# A helical minibinder for a bacterial LEA-2 domain protein

The target is a bacterial late embryogenesis abundant protein, LEA-2 subgroup domain-containing protein.

Target sequence: MYKFLSLVAALLVLSSCTFYEPEFRGGESISDVKLEGKELHLRAGAKVYNPNGYAIKVKPSTLDIFVNEEFMGQVHLDKKFKMKAKQETMIDAPLTATLADGAMFRAMRLAGEENVTVRMQGKVKAGVWFVSKKVDVNESRSLNAMNLNLNL

Starting binder: MSFRESLFTMAIIVVLILLIYMLKYFKEEVREALKEAKDDNGGHGDGGGGGVVDLEIILERLDAAIDKLETWEKEEKEALKESKKNN

In silico complex, binder last:
Amino acid sequence: MYKFLSLVAALLVLSSCTFYEPEFRGGESISDVKLEGKELHLRAGAKVYNPNGYAIKVKPSTLDIFVNEEFMGQVHLDKKFKMKAKQETMIDAPLTATLADGAMFRAMRLAGEENVTVRMQGKVKAGVWFVSKKVDVNESRSLNAMNLNLNL
Amino acid sequence: MSFRESLFTMAIIVVLILLIYMLKYFKEEVREALKEAKDDNGGHGDGGGGGVVDLEIILERLDAAIDKLETWEKEEKEALKESKKNN
Repeated sequence: MYKFLSLVAALLVLSSCTFYEPEFRGGESISDVKLEGKELHLRAGAKVYNPNGYAIKVKPSTLDIFVNEEFMGQVHLDKKFKMKAKQETMIDAPLTATLADGAMFRAMRLAGEENVTVRMQGKVKAGVWFVSKKVDVNESRSLNAMNLNLNL
Repeated sequence: MSFRESLFTMAIIVVLILLIYMLKYFKEEVREALKEAKDDNGGHGDGGGGGVVDLEIILERLDAAIDKLETWEKEEKEALKESKKNN
């Protein structure tokens, strides 16, 4: 009886992938920035509270970066990190960023652009216990060249 | 501001840092090329009037792009701090 109920409960947990957004709790930092050849290496830090009753593991993943719909490069998470259940965790994530061919000349054109849209696209590998899922990411935001004058 | 928007802001800051570092690296290569062009002698390509002036124009464009990117980085960092405070 109890073994069957435990199996059913485990199946319900696996099929019930409710995600409550983590919360930043300060300590945001970018450090150890090093340019090695075509690769920029850095560490991104933040204190993050996970309100879920389960730990969330983020596995190495790569996101493509577009600026005005032109491919600029990739950002790769080099090592997994874990957000422990119902507590704050100091995240220290090593990242490697690479530029696509010709991206440097495209970046120089940004001085003449009024509107810049940054888009990140890819799949992030996330795990809960022994279950892994690829989460699609396709997020964009506009950076307006006139934002300096919109402090009104 | 949601966690998703704050995470995107941090990612934008990373991208801006990447671009700034790469442009500064390229700027130093252009600066060294300009210095060598002037040291070889004033007549190296200057008789045609093109090589040194072209490098100086590239440096100006690089400086402008770097300044704009650094301004955006500062603004995004400030937005991230205000989002946390208001959360």

All structures and binding changes here are computed predictions, not laboratory measurements.

## Helix 1 beside target Arg141

Trial 1 evaluates the binder replacements F8V/T71K, and the predicted effect on binding is neutral. In helix 1, Phe8 lies against target Met120, Glu139, Ser140 and Arg141. The smaller valine keeps all but Ser140, suggesting that the ring is dispensable. Position 71, in helix 2, makes no lasting contact either way. The starting design remains the running best.

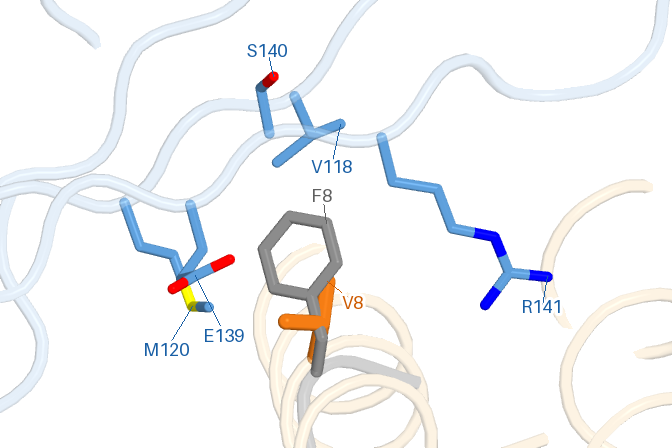
F8V near target Met120, Glu139 and Arg141, with the old side chain gray, the new one orange and target residues blue. These views use one predicted model apiece and draw its polar contacts as dashes; the description keeps to bonds found in a majority of the models.

In trial 2, S6D/I12V appears binding-neutral in the prediction. Binder Asp6 meets target Phe24, which serine only grazed. Val12, a carbon shorter than isoleucine, keeps target Arg141 but loses Leu143. The gain and loss may offset each other, and neither replacement is kept.

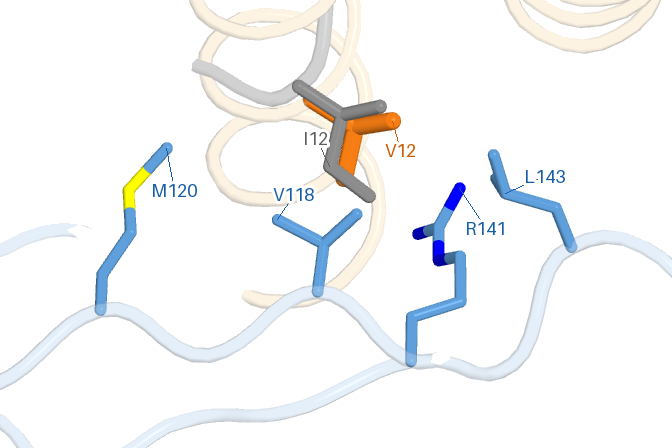
I12V beside target Arg141 and Leu143.

## Helix 2 and the target backbone around Ala111

With K68L/K84A in trial 3, predicted binding comes out about equal to the running best. Binder Lys68 donates hydrogen bonds to the backbone of target Leu110, Ala111 and Glu113. Leucine cannot, and rests on target Ala145 instead. Ala84 gives up a salt bridge to target Glu28. Neither polar interaction seems essential here, but the pair is not adopted.

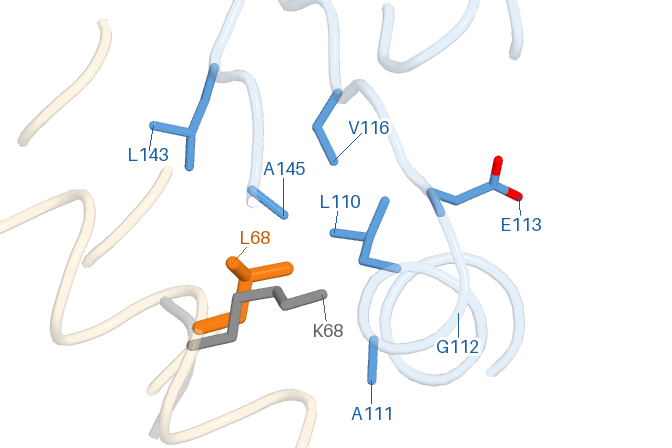
K68L among target Leu110, Ala111, Glu113 and Ala145.

In trial 4, the sequence containing S2E/K68R is predicted to bind with unchanged tightness. Arginine, another long, positive donor, reproduces the backbone hydrogen bonds of binder Lys68. Position 2, just ahead of helix 1, only brushes target Glu21 as either residue. The running best stands.

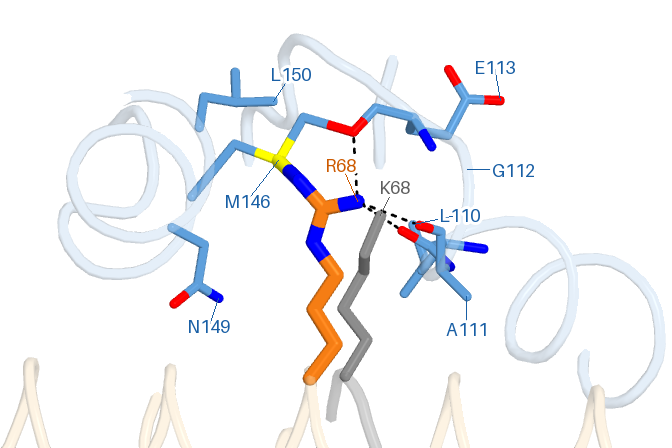
K68R beside target Leu110, Ala111 and Glu113.

For S6Y/W72T in trial 5, computed binding is steady. Binder Tyr6 settles against target Phe24 and Ala46 and hydrogen-bonds to the Gly45 backbone. Thr72 loses the tryptophan's hold on target Val116 and Leu143. One site may compensate for the other, although a shift in the binder's pose complicates that reading. Neither replacement is kept.

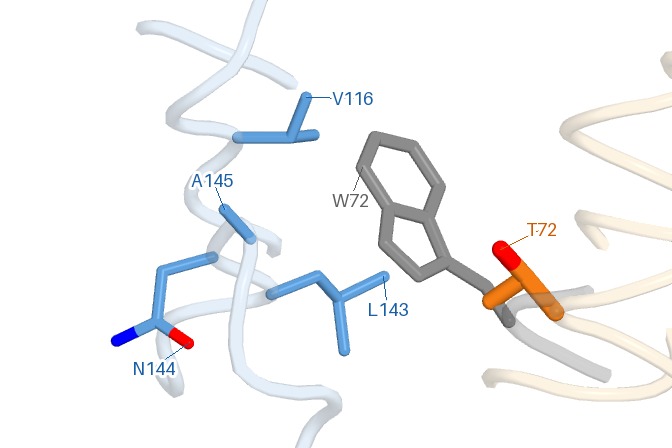
W72T near target Val116 and Leu143.

## The nonpolar faces of both helices

Relative to the running best, L19V/F26Y in trial 6 makes the predicted interaction weaker. In helix 1, Leu19 lightly touches target Met72, Leu99 and Leu110, while Phe26 rests on Met104. The variant cannot be placed reliably, so its contacts are unknown. A shorter side chain at 19 or a hydroxyl at 26 might suit these greasy surroundings poorly. Both are dropped.

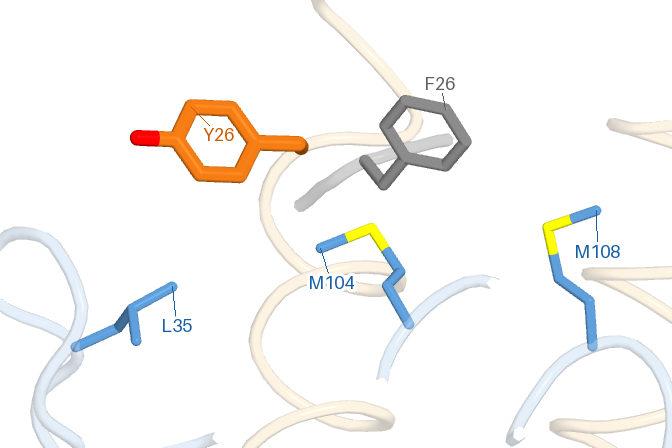
F26Y, laid onto the earlier design's pose, near target Leu35, Met104 and Met108.

Trial 7 tests F8V/Y21F, and the computed call is neutral. Binder Val8 again covers less than phenylalanine, reaching target Met120 and Glu139. Further along helix 1, Phe21 keeps target Val33 and adds Leu40, so the tyrosine hydroxyl seems unnecessary. The starting design is retained.

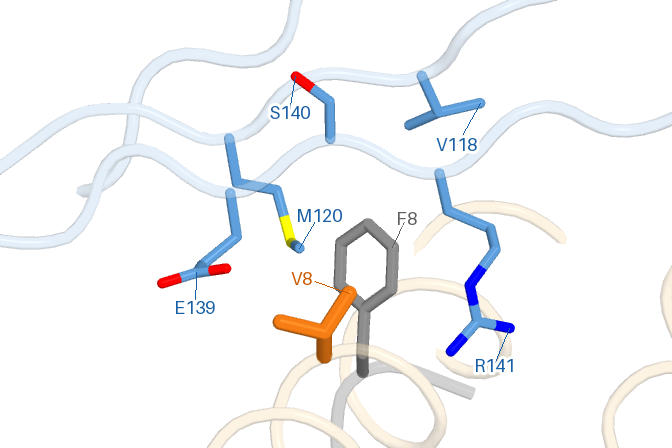
F8V beside target Met120 and Glu139.

In trial 8, R61M/W72F appears to favor binding in the model. In helix 2, Arg61 hardly reaches target Ala111, whereas the flexible, nonpolar Met61 lies against target Met108. Phe72 preserves the tryptophan's contacts with target Val116 and Leu143 and adds Asn144. Binder Leu16 also gains target Leu143. Better nonpolar packing is a plausible cause, though the credit cannot be divided. This becomes the running best.

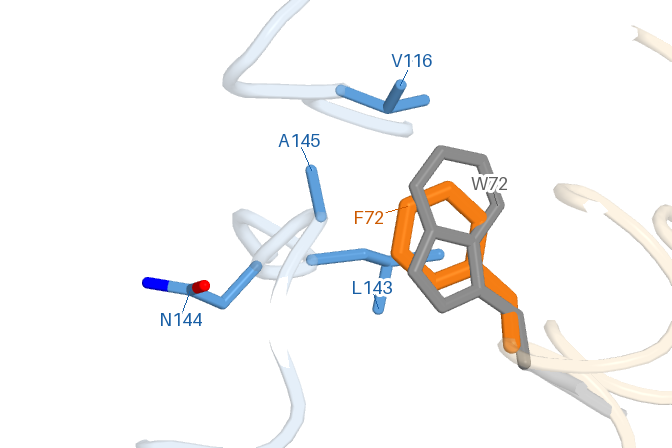
W72F against target Val116, Leu143 and Asn144.

With F8N/L19F in trial 9, predicted binding comes out weaker than for the running best. No dependable pose emerges. Binder Asn8 would put a polar amide beside target Met120, and Phe19 might crowd the space near target Met72, Leu99 and Ala107. Either could be responsible, and both are set aside.

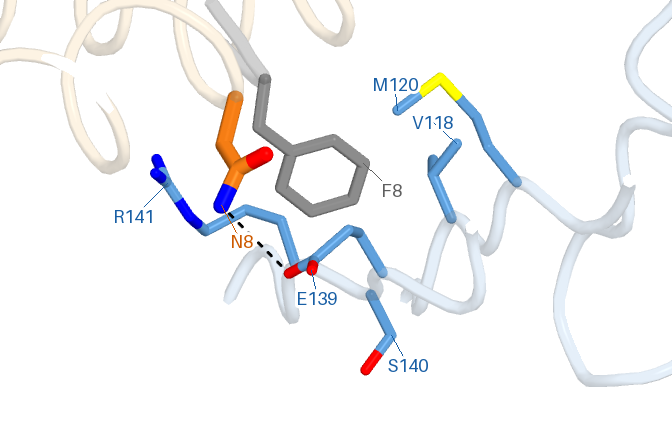
F8N near target Met120, Glu139 and Arg141.

In trial 10, the sequence containing L16Y/I58A is expected to bind more loosely. Binder Leu16 sits on target Leu143, and Ile58 in helix 2 skims target Met108. The variant's placement is uncertain. Tyrosine may be too bulky, or alanine may remove support within the binder. The running best is unchanged.

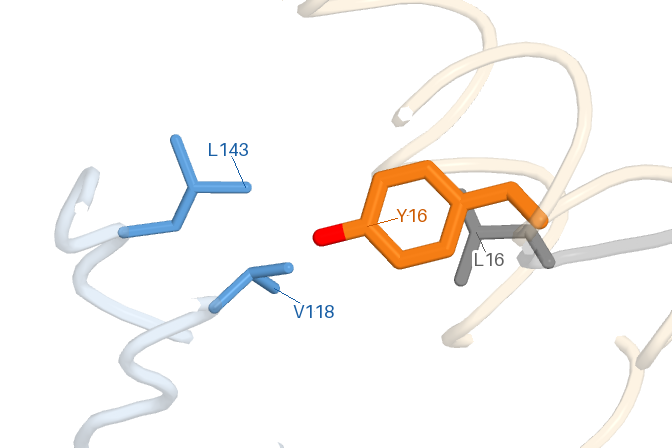
L16Y near target Val118 and Leu143.

For A11I/K84A in trial 11, predicted binding is higher. In helix 1, Ala11 touches target Met120, and the longer isoleucine also reaches Val75. Ala84 again forfeits the salt bridge to target Glu28. Elsewhere, binder Ile17 gains target Leu40 and Leu19 gains target Met72. Filling nonpolar space at 11 is an attractive explanation, but A11I is never tested alone. Both replacements join the running best.

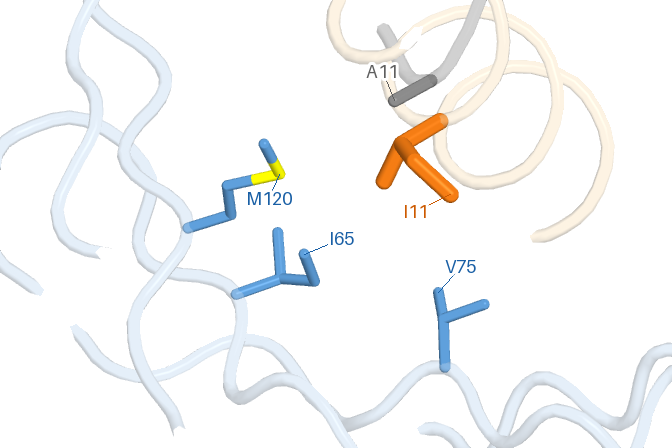
A11I among target Ile65, Val75 and Met120.

Relative to the running best, M10L/L23I in trial 12 weakens the modelled interaction. Binder Met10 lies on target Phe24, whereas Leu10 meets Ile30 instead. Ile23 keeps the leucine's contact with target Ala107. The contacts do not clearly explain the decline, though branched side chains may fit these helix 1 sites less easily. The pair is discarded.

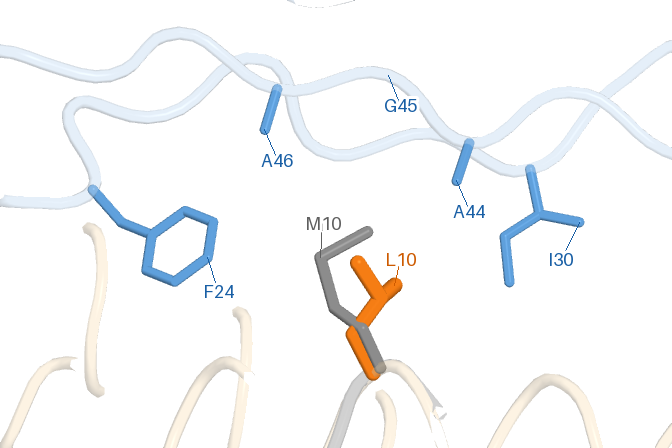
M10L near target Phe24 and Ile30.

## The middle and far end of helix 2

Trial 13 evaluates K68V/L80R, and the predicted call is strongly unfavorable. The variant has no trustworthy pose. Valine cannot make the hydrogen bonds of binder Lys68, and arginine adds charge where Leu80 lay against target Glu28. Leucine at 68 was tolerated in trial 3, so lost hydrogen bonds are an incomplete explanation. Valine's poor fit to helices may contribute, as may Arg80. Neither is kept.

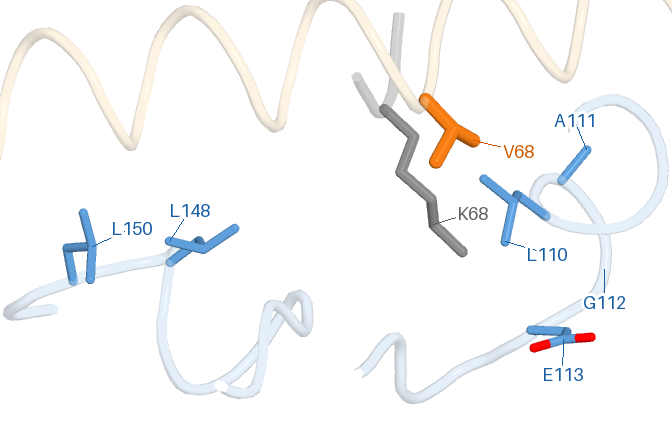
K68V near target Leu110, Ala111 and Glu113.

In trial 14, K68F/E75H appears to disfavor binding in the prediction. Binder Phe68 trades backbone hydrogen bonds for packing against target Leu110, Ala111 and Leu148. His75 also meets target Leu148, where glutamate only brushed Asn144 and Asn147. Meanwhile binder Ile12, Leu23 and Phe26 lose contacts with target Leu143, Ala107 and Met108, respectively, suggesting that the new rings disturb the wider fit. The running best stays.

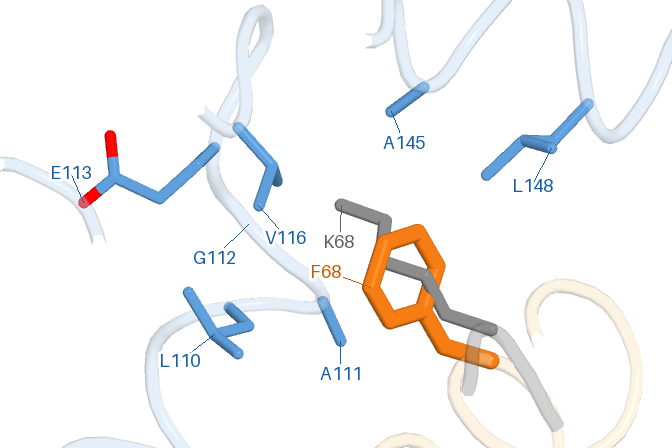
K68F beside target Leu110, Ala111 and Leu148.

## The ends of helix 1 and the helix 2 face

With L7D/F8M/M10F in trial 15, computed binding comes out much weaker than for the running best. Binder Asp7 still touches target Phe24 but brings a negative charge close to Glu21. Met8 loses target Val118 and Ser140, while Phe10 spreads over target Phe24, Glu28 and Ala46. The pose moves, and binder Phe3 and Ser6 come away from target Phe24. Charge repulsion is a plausible contributor, though it is not isolated. None of these is carried forward.

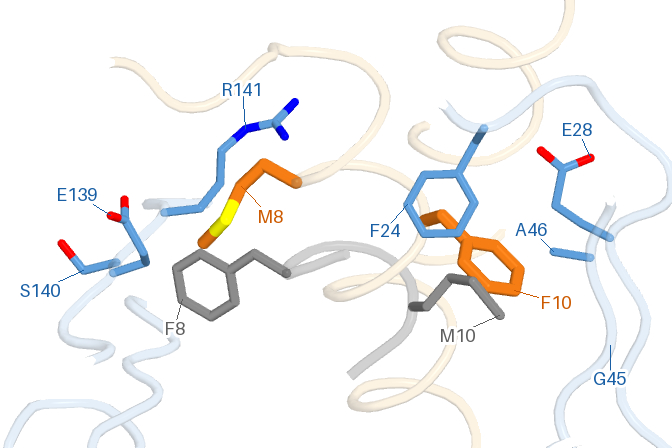
F8M/M10F near target Phe24, Glu28, Ala46, Glu139 and Arg141.

In trial 16, the sequence containing S6F/Y21L is predicted to bind more tightly. Binder Phe6 extends the serine's contact with target Phe24 to Ala46, much as tyrosine did in trial 5. Leu21 only skims target Val33, Leu35 and Leu40, which Tyr21 covered, but binder Phe26 gains target Phe105. The ring at 6 may bury more nonpolar surface, or the smaller residue at 21 may let the helix settle. This is the new running best.

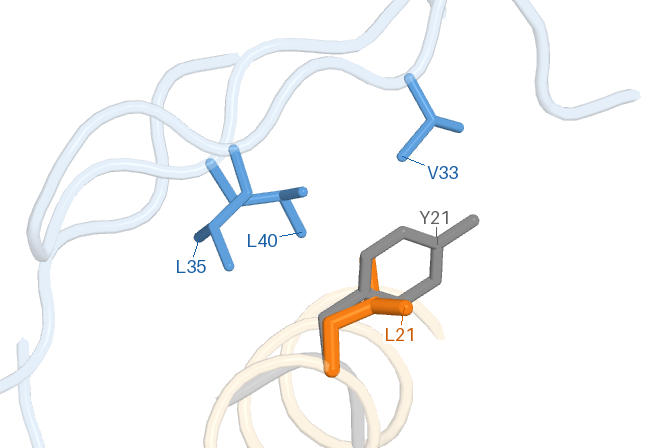
Y21L beside target Val33, Leu35 and Leu40.

For F8V/Y25K/E76Q in trial 17, predicted binding is higher. Binder Val8 releases target Val118 and Ser140 but keeps Met120, Glu139 and Arg141. Lys25 grazes target Leu35 and Gly37, where tyrosine had no lasting contact. In helix 2, Gln76 replaces a salt bridge to target Arg141 with a hydrogen bond. That arginine also gains a backbone hydrogen bond with binder Glu5 and packing from Ile12, so it may be better seated. Earlier pairs containing F8V were neutral, so the gain may depend on the other replacements or the changed background. All are carried forward.

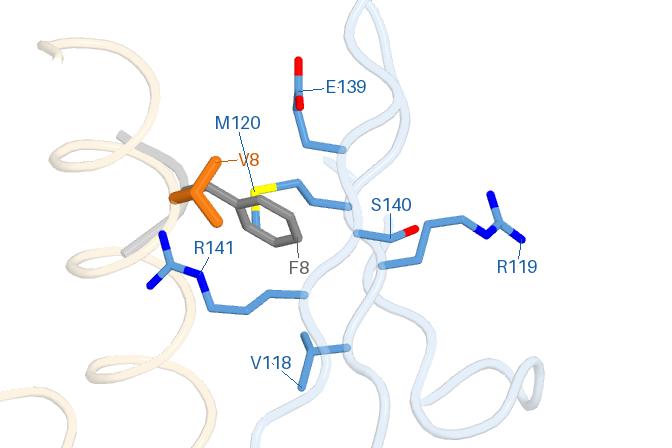
F8V against target Met120, Glu139 and Arg141.

Relative to the running best, A64W/F72L in trial 18 makes the predicted interaction far weaker. Binder Ala64 lies just within reach of target Ala111, yet tryptophan finds no stable contact. Leu72 leaves target Val116 and Leu143 for Ala145. Binder Ala65 also loses target Met108, and Lys68 its hydrogen bond to target Leu110. Threonine at 72 was tolerated alongside S6Y, so losing the ring may not be the whole cause, and Trp64 may disturb the helix's fit. The pair is not adopted.

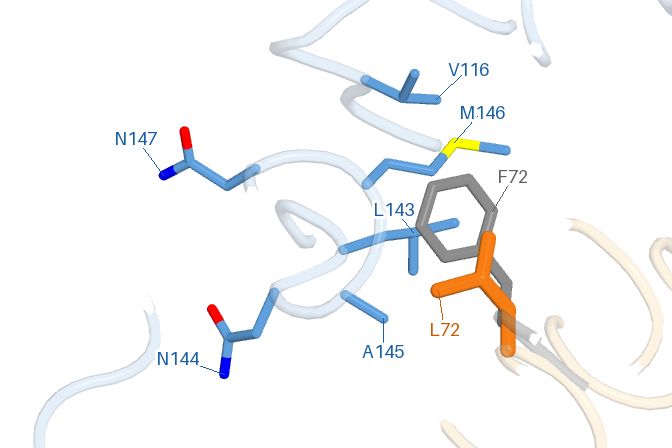
F72L near target Val116, Leu143 and Ala145.

## What this target wants from a binder

The best design comes from trial 17 and carries S6F/F8V/A11I/Y21L/Y25K/R61M/W72F/E76Q/K84A. It is predicted to bind far better than the start, with a confidently modelled interface.

Final binder: MSFREFLVTMIIIVVLILLILMLKKFKEEVREALKEAKDDNGGHGDGGGGGVVDLEIILEMLDAAIDKLETFEKEQKEALKESAKNN

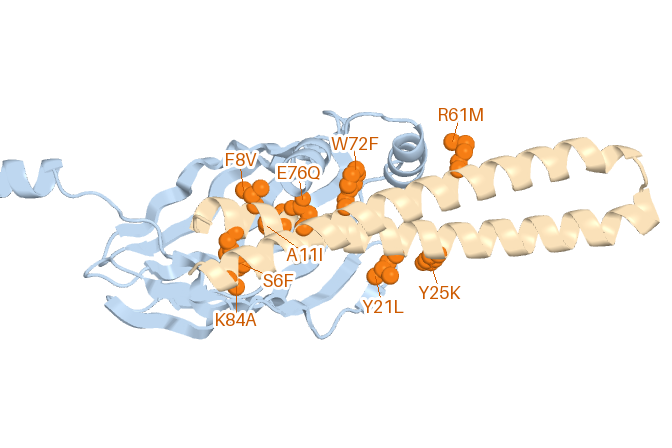
The final complex, with the target pale blue, the binder pale orange and side chains that differ from the start as orange spheres.

The predictions favor a long, nonpolar helix 1 lying along the target's strands. They suggest an aromatic ring at binder position 6 for target Phe24 and Ala46, and a larger aliphatic side chain at 11 for target Val75 and Met120. Valine suffices at 8, and leucine at 21. Binder Ile12, Ile17, Leu18, Leu19, Met22, Leu23 and Phe26 continue this greasy surface, meeting target residues such as Leu143, Leu40, Leu99 and Met104.

On helix 2, the predictions favor methionine at 61 against target Met108, a small residue at 64, and phenylalanine at 72 against target Val116 and Leu143. Lysine or arginine at 68 supplies hydrogen bonds to the target backbone, while binder Thr9 and Gln76 engage target Arg141. The salt bridges from binder positions 76 and 84 appear expendable.

The predictions argue against a negative charge at binder position 7, asparagine at 8, changes to Met10 or Leu19, added bulk at 16 or 64, and valine or phenylalanine at 68. Each was tested alongside other replacements, so these cautions remain inferences.